The target is an NAD(P)-binding domain-containing protein from leotiomyceta, possibly a single domain of it: MLVLVTGVTGNLGLHLIESLSSRGHKVRGLGRSPDKLTEEQRSKLESFVEIQNYWDVDALDRACNGVDAVICAYAGTPVMHLDAQLLLLRTAERAGISRFLAASWNCDWRQL

The starting design is a 63-residue minibinder: SDELRELFRSAFRENAEEGDLLVVSFRRSDGGWRVSFYNAEEHPELAEDNPEFVDAIIDILEQ

This is the structural model for those sequences.
Amino acid sequence: MLVLVTGVTGNLGLHLIESLSSRGHKVRGLGRSPDKLTEEQRSKLESFVEIQNYWDVDALDRACNGVDAVICAYAGTPVMHLDAQLLLLRTAERAGISRFLAASWNCDWRQL
Amino acid sequence: SDELRELFRSAFRENAEEGDLLVVSFRRSDGGWRVSFYNAEEHPELAEDNPEFVDAIIDILEQ
């Protein structure tokens, strides 16, 4: 599958690149800081989509184009995670993506 | 859309009290999403101290 990993430069995202690639999947990365990836890590990506904020719908549409599955691995506050994951899910829906994975990622969701 | 937002908020808020990781899997179904929930209590492979935690995440995605 071509798998989109958001938050790809975070700790979880880096591990996802390695494990998805070892299983024969292609990985597209979405993140703010492509410079955090080594040349080896970047070579394991099909592409990298740079995003300046979670609300950049044009970047999200480019990231979701042609993707089979999404793993939402954002880091941040519960407010950002709720609405950012929802926006990404809606983008995936428009792109016809059939597999989407979200998680609580050690946020304090009690603040919602 | 408001239903999905409330689903996210309610599920994540309810699980925050226990400190458990909650994984939410969405599968496209006719006209919507089929939603499945995975927590470390019922799925111990999702425990944060599991060295194969990332493999457990990918296993869910691949189902």

The site has three parts. The binder's first helix lies against the target's Leu82, Leu86, Leu89 and Trp109. Its first strand and the preceding loop pair, backbone to backbone, with the target's segment from Ser98 to Ser104. Its second helix runs past the target's Leu12, Leu16 and Arg23 toward Val3, Ile71 and Leu101. All structures here are models, and the binding effects are predicted by scoring them rather than measured.

The first candidate makes the binder substitutions Phe8→Leu, Phe12→Leu and Val54→Thr, and is predicted to bind about as tightly as the start. The smaller leucines lose touch with the target's Leu89, Ala102 and Ala103. Thr54 keeps valine's packing against the target's His15 and Leu16 and adds a hydrogen bond to Ser19. Gains and losses may cancel, and the start remains the current lead.

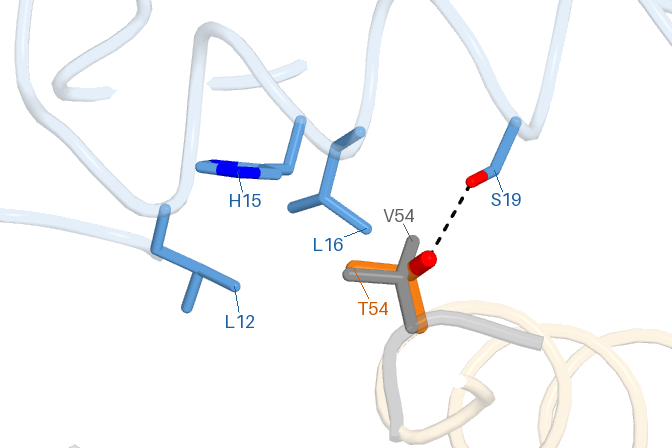
Val54→Thr beside the target's His15, Leu16 and Ser19, with the old side chain gray, the new one orange and target residues blue. Dashes in these pictures mark polar contacts in a single prediction; the text goes by what most predictions agree on, which may be fewer bonds.

Phe12→Thr, Arg27→Tyr, Val54→Ile and Leu61→Phe together score far below the current lead. Thr12 still reaches the target's Trp109 but no longer Ala103 or Ser104. Phe61 keeps leucine's partners and adds the target's Met1, though a rigid ring may fit there less comfortably. Tyr27 and Ile54 pack much like their predecessors.

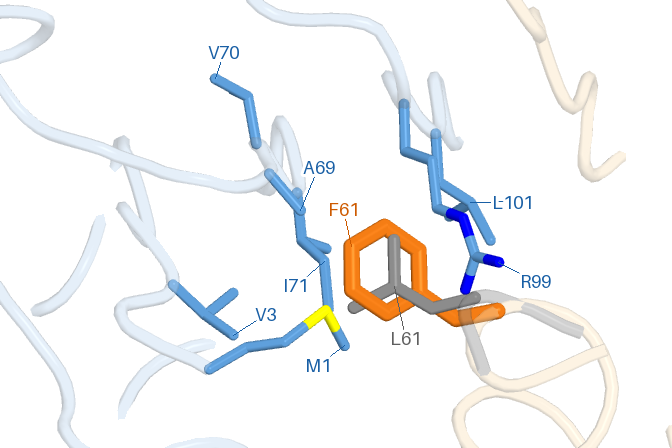
Leu61→Phe among the target's Met1, Val3, Ala69, Ile71 and Leu101.

Combining Phe8→Trp, Arg9→Gln, Ala16→Ser and Val24→Arg is predicted to weaken binding greatly. Trp8 trades the target's Leu82 for Phe100, Gln9 keeps its packing, and Ser16 only grazes Trp109 and Arg110. Arg24 loses the backbone hydrogen bond to the target's Ala102 and brings a positive charge near Arg99, so disturbed strand pairing is a plausible cause.

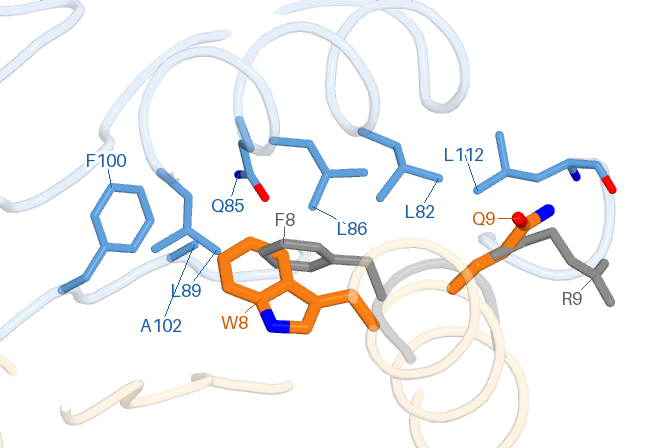
Phe8→Trp and Arg9→Gln near the target's Leu82, Leu86, Phe100 and Leu112.

A candidate with Trp33→Tyr, Asp55→Glu and Glu62→Lys is predicted to bind much more weakly. In the binder's second strand, Tyr33 holds on to the target's Glu93 but, unlike the larger tryptophan, misses Leu89 and Ser98. Glu55 preserves a salt bridge with the target's Arg23. Lys62 turns another into a likely repulsion and gives up the hydrogen bond to His25.

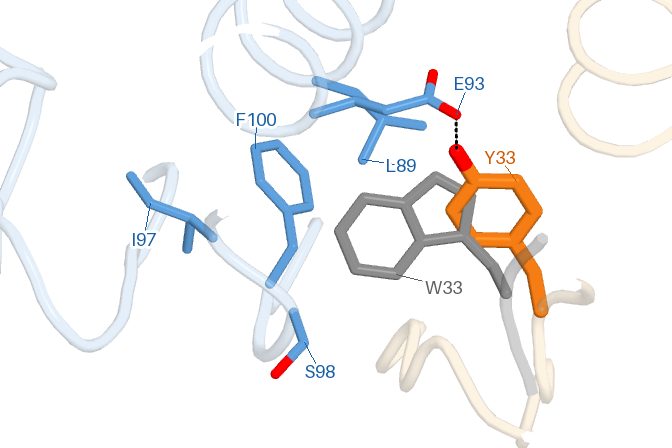
Trp33→Tyr with the target's Leu89, Glu93 and Ser98.

The set Phe12→Lys, Val24→Tyr, Arg27→Tyr and Trp33→Val is predicted to be very harmful. Lys12 retains only the target's Trp109, Val33 scarcely reaches Glu93, and Tyr27 slips away from Arg99. Tyr24 gains a hydrogen bond to the target's Gln85, which apparently cannot make up for the lost aromatic packing.

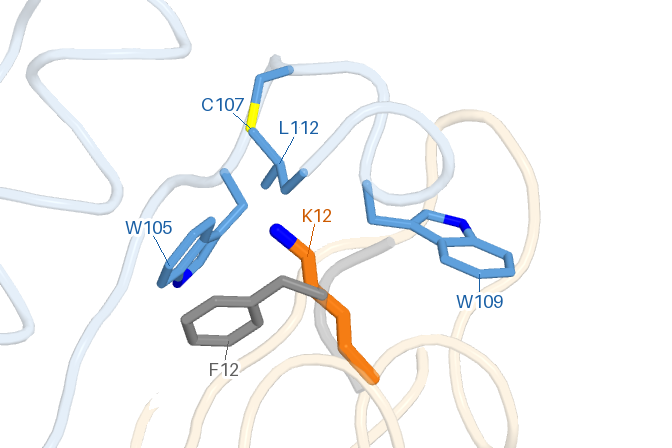
Phe12→Lys near the target's Trp105, Trp109 and Leu112, with the old binder laid onto the new pose.

With Phe8→Met, Phe12→Tyr and Val54→Thr, the design scores above the start and becomes the current lead. Tyr12 packs against the target's Leu82 and Trp109, while its hydroxyl allows a hydrogen bond to Gln85. Met8 covers the target's Leu82 and Leu86, and Thr54 again bonds to Ser19. The first candidate also had Thr54, so the advantage over it lies in Met8, Tyr12 or both. All three substitutions carry forward.

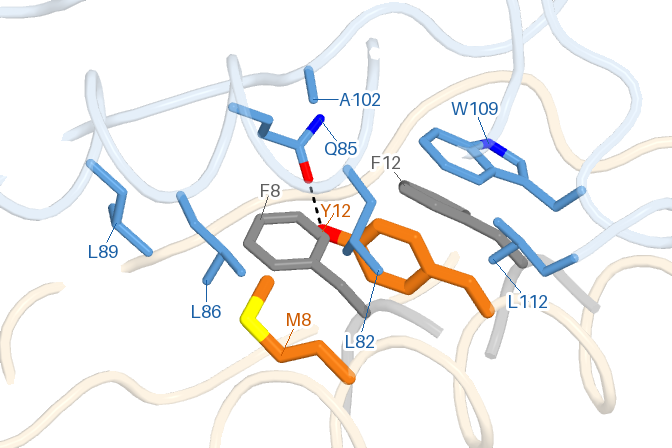
Phe12→Tyr and Phe8→Met beside the target's Leu82, Gln85, Leu86 and Trp109.

On this new background, Arg13→Ile, Arg27→Gln, Arg28→Met and Asp55→Ser are predicted to weaken binding. Ile13 cannot hydrogen-bond to the target's backbone at Arg110 and Leu112 as arginine does, and Gln27 hardly meets Arg99. Met28 keeps the strand pairing but drops the salt bridge to the target's Glu93, while Ser55 reduces the one with Arg23 to hydrogen bonding. The combined loss of polar contacts may explain the decline.

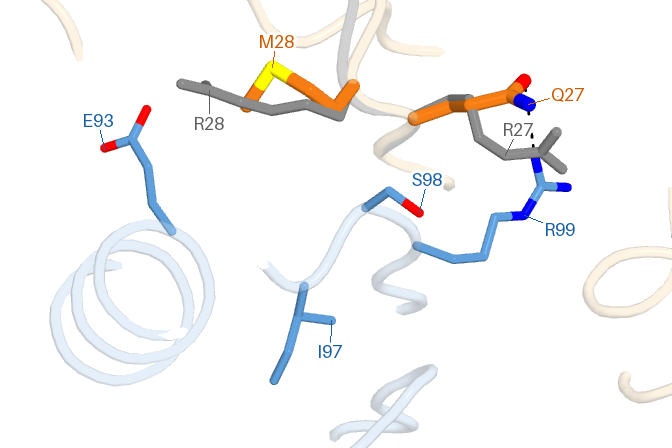
Arg28→Met and Arg27→Gln near the target's Glu93, Ser98 and Arg99.

Leu21→Tyr, Asp59→Pro and Leu61→Tyr score far below the current lead. The complex cannot be modelled with confidence, so the new contacts are unknown. Proline removes the charge that pairs with the target's Arg23 and may distort the second helix, and tyrosine may be too bulky and polar for the hollow around the target's Val3, Ile71 and Leu101.

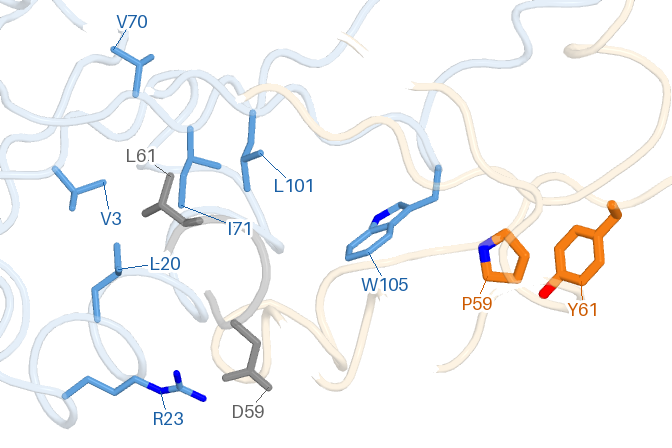
Leu61→Tyr and Asp59→Pro near the target's Val3, Arg23, Ile71 and Leu101, with the variant laid onto the earlier design's pose.

Next come Tyr12→Phe, Leu21→Phe, Arg28→Pro and Trp33→Phe, which are predicted to be very harmful, again without a reliable binding arrangement. Phe12 lacks the hydroxyl for the target's Gln85, but the starting design is modelled without it. Pro28 is a likelier culprit, since it has no backbone NH and replaces a residue that pairs with the target's Ser98 and Glu93.

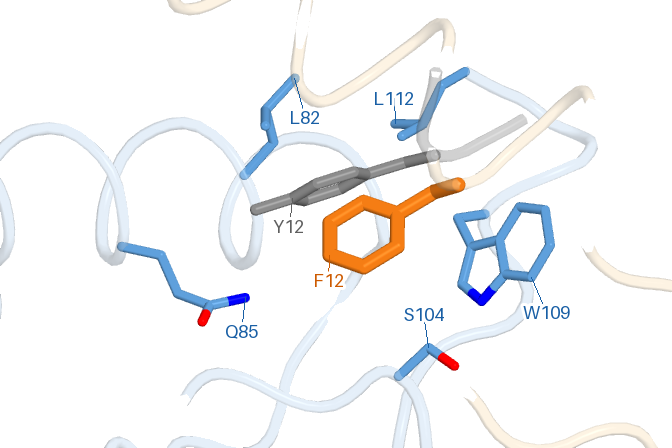
Tyr12→Phe with the target's Leu82, Gln85 and Trp109.

Introducing Phe26→Leu, Asp59→Asn, Leu61→Ser and Gln63→Asn gives a design predicted to bind far more weakly. Leu26 stays paired with the target's Phe100 but falls short of Leu89. Of leucine's hydrophobic partners, Ser61 keeps only Ile71, probably leaving the hollow underfilled. Asn59 exchanges a salt bridge with the target's Arg23 for a hydrogen bond, and position 63 has little contact either way.

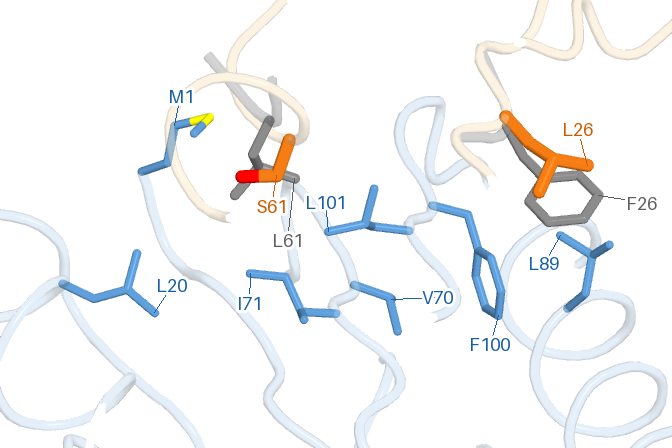
Leu61→Ser and Phe26→Leu with the target's Ile71, Leu89, Phe100 and Leu101.

The combination of Leu4→Asn, Met8→Arg, Glu17→Ala and Ile58→Thr scores well below the current lead. Positions 4 and 17 remain peripheral. Arg8 loses the target's Leu82 and sets a charge against Leu86, while Thr58 hydrogen-bonds to Ser19 but offers Leu20 less nonpolar surface. Both substitutions put polar groups on hydrophobic patches, which may be costly.

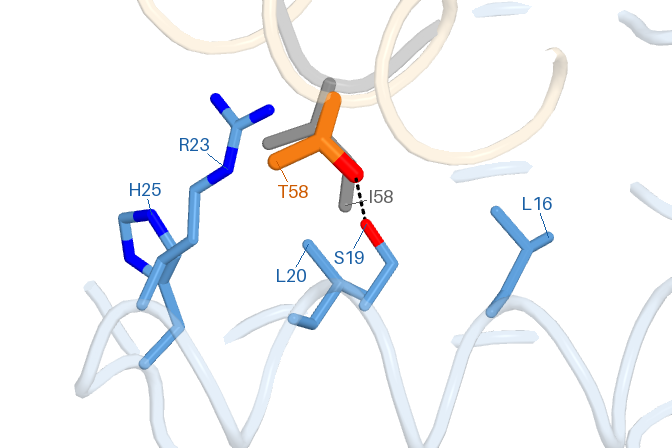
Ile58→Thr beside the target's Ser19, Leu20 and Arg23.

Arg9→Gln, Ala16→Ile and Glu17→Phe are together predicted to be harmful. Gln9 still meets the target's Leu82 but loses both packing and a backbone hydrogen bond at Leu112. Ile16 touches the target's Trp109 just as alanine does, and Phe17 finds no lasting partner. The binder's Arg13 also loses its hydrogen bonds, suggesting a looser hold on the target's chain end.

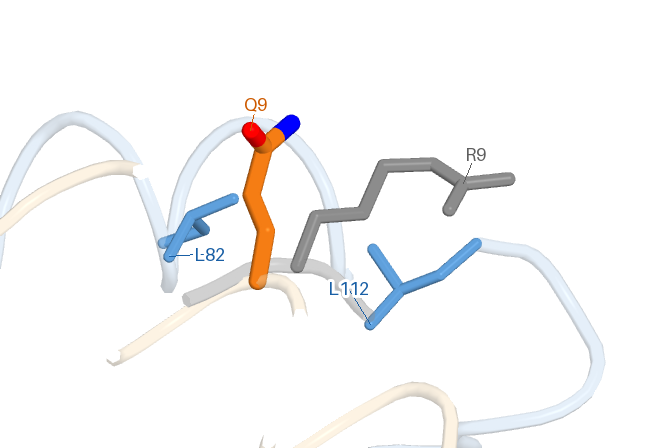
Arg9→Gln with the target's Leu82 and Leu112.

The substitutions Leu21→Ala, Asp49→Ser, Asp55→Ala and Ile58→Val are predicted to be harmless, and the current lead stays. Ala21 gives up the target's Ser104 and Trp109, Ala55 forfeits a salt bridge with Arg23, and Ser49 lies off the interface. Val58 preserves packing on the target's Ser19, Leu20 and Arg23. Positions 21 and 55 thus look dispensable here, although new packing by the binder's Leu4 and Met8 may compensate.

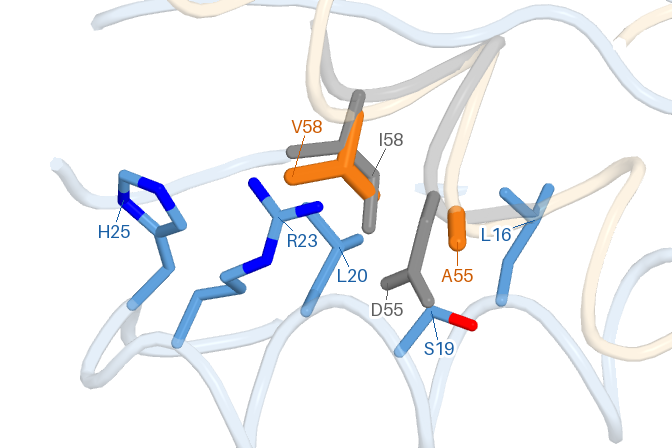
Ile58→Val and Asp55→Ala near the target's Ser19, Leu20 and Arg23.

A design carrying Val24→Met, Ile58→Tyr and Leu61→Tyr is predicted to bind much more weakly. Met24 maintains the backbone bond to the target's Ala102, but neither tyrosine makes a stable contact. The aliphatic residues they replace cover the target's Leu20, Val3, Ile71 and Leu101, so the rings probably keep this end of the helix from settling.

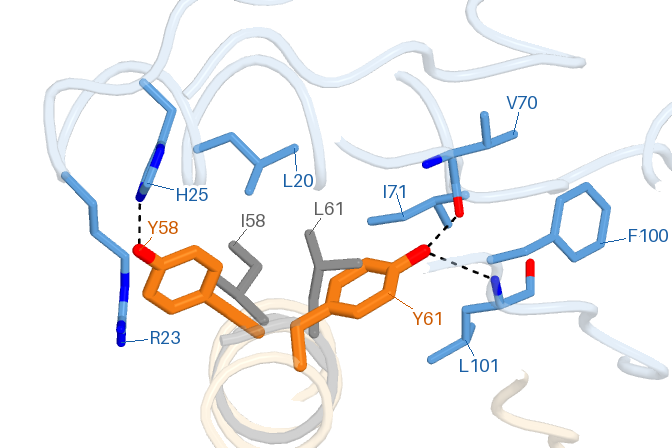
Leu61→Tyr and Ile58→Tyr near the target's Leu20, Arg23, Ile71 and Leu101.

Asp20→Asn, Phe26→Glu, Trp33→Tyr and Phe53→Met are predicted to weaken binding sharply. Glu26 loses both the packing on the target's Leu89 and the pairing with Phe100, as might be expected of a charge at a greasy spot. Tyr33 also misses the target's Leu89, and Met53 loses His15. Asn20 picks up the target's Trp105, apparently too little in return.

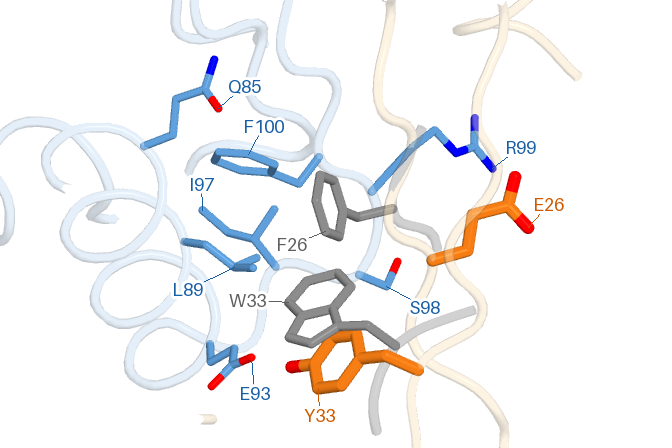
Trp33→Tyr and Phe26→Glu with the target's Leu89, Glu93, Ser98 and Phe100.

With Leu4→Tyr, Asp20→Arg, Val24→Ile and Asn50→Leu, the candidate is predicted to bind more tightly and becomes the current lead, carrying all four forward. Tyr4 packs against the target's Leu89 and Arg90, and Leu50 against its Asn11, Leu12, His15 and Trp105, where neither old residue has a steady contact. Ile24 keeps the bond to the target's Ala102, and Arg20 stays clear of the interface. The added packing is the likeliest source of the gain, though no substitution is tested alone.

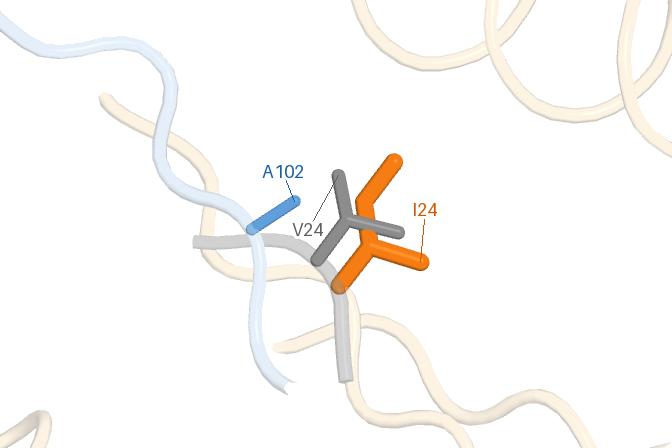
Val24→Ile beside the target's Ala102.

Arg9→Leu, Arg13→Lys and Arg27→Tyr score level with the current lead and are not kept. Leu9 packs on the target's Leu82 and Leu112 as arginine does, so nonpolar contact may suffice there. Lys13 swaps a hydrogen bond to Leu112 for packing. Tyr27 removes a like charge beside the target's Arg99, with no net benefit in this combination.

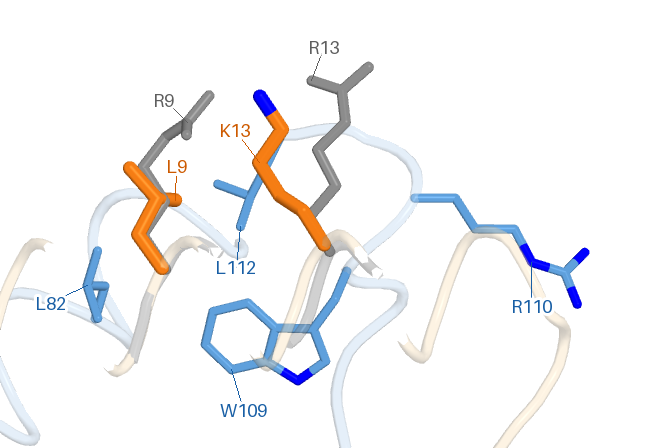
Arg9→Leu and Arg13→Lys near the target's Leu82, Arg110 and Leu112.

Together, Ile24→Tyr, Phe26→Tyr and Ile57→Phe are predicted to be very harmful, and no trustworthy model of the complex emerges. The original residues pair with the target's Ala102 and Phe100 and pack against its Leu89, Leu12 and Ile71. Enlarging all three may overcrowd the centre of the interface, but there are no dependable contacts to confirm this.

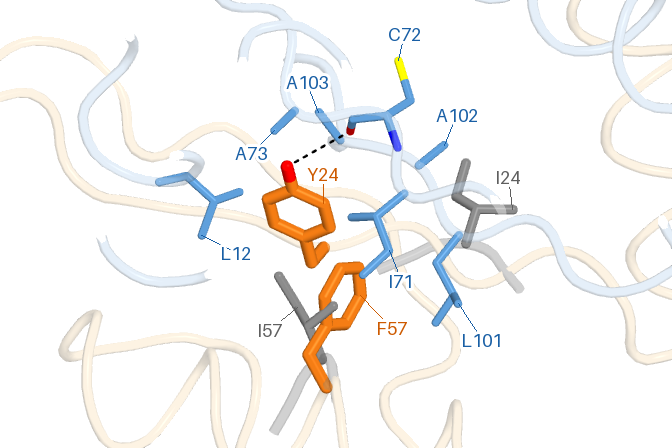
Ile57→Phe and Ile24→Tyr near the target's Leu12, Ile71, Leu101 and Ala102.

Arg13→Met, Ala16→Gln and Arg27→Glu leave predicted binding about unchanged, so the current lead stands. Met13 moves from the target's Leu112 to Val79, and Gln16 leaves Trp109 and Arg110 to brush Thr77, Val79 and Asn106, suggesting that this edge can rearrange. Glu27 packs on the target's Arg99 but forms no salt bridge despite its opposite charge.

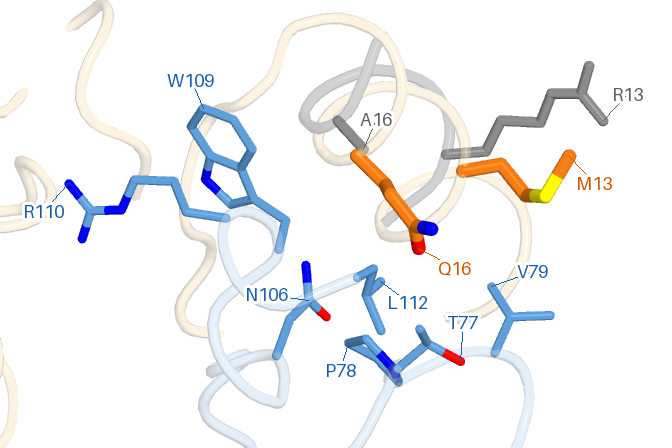
Ala16→Gln and Arg13→Met with the target's Thr77, Val79, Asn106, Trp109 and Leu112.

The best design overall carries Leu4→Tyr, Phe8→Met, Phe12→Tyr, Asp20→Arg, Val24→Ile, Asn50→Leu and Val54→Thr. It scores far above the start, with a confidently modelled interface: SDEYRELMRSAYRENAEEGRLLVISFRRSDGGWRVSFYNAEEHPELAEDLPEFTDAIIDILEQ

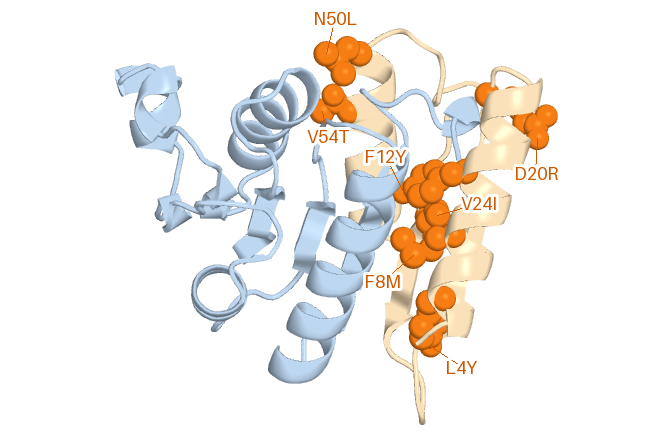
The final complex, with the target pale blue, the binder pale orange and the side chains that differ from the start as orange spheres.

For this target, the predictions favor an intact binder strand flanked by closely fitted hydrophobic side chains, though grouped substitutions make each position's preference an inference. Binder residues 22, 24, 26 and 28 pair with the target's backbone from Ser104 to Ser98. Position 24 suits valine or isoleucine, while Phe26 and Trp33 supply aromatic cover for the target's Leu89 and Phe100.

In the first helix, the favored residues are tyrosine at 4 against the target's Leu89 and Arg90, methionine at 8 against its Leu82 and Leu86, and tyrosine at 12, packing on its Trp109 and bonding to Gln85. In the second, they are leucine at 50, phenylalanine at 53, threonine at 54, isoleucine at 57, isoleucine or valine at 58, and leucine at 61. Acidic residues at 59 and 62 complement the target's Arg23, as Arg28 does its Glu93. Binder positions 9, 13, 16, 21, 27 and 55 each tolerate some change.

The predictions argue against proline in the paired strand or second helix, charges at binder positions 8, 12, 24 and 26, a positive residue at 62, smaller replacements for Trp33, and aromatic rings or small polar side chains at 58 and 61.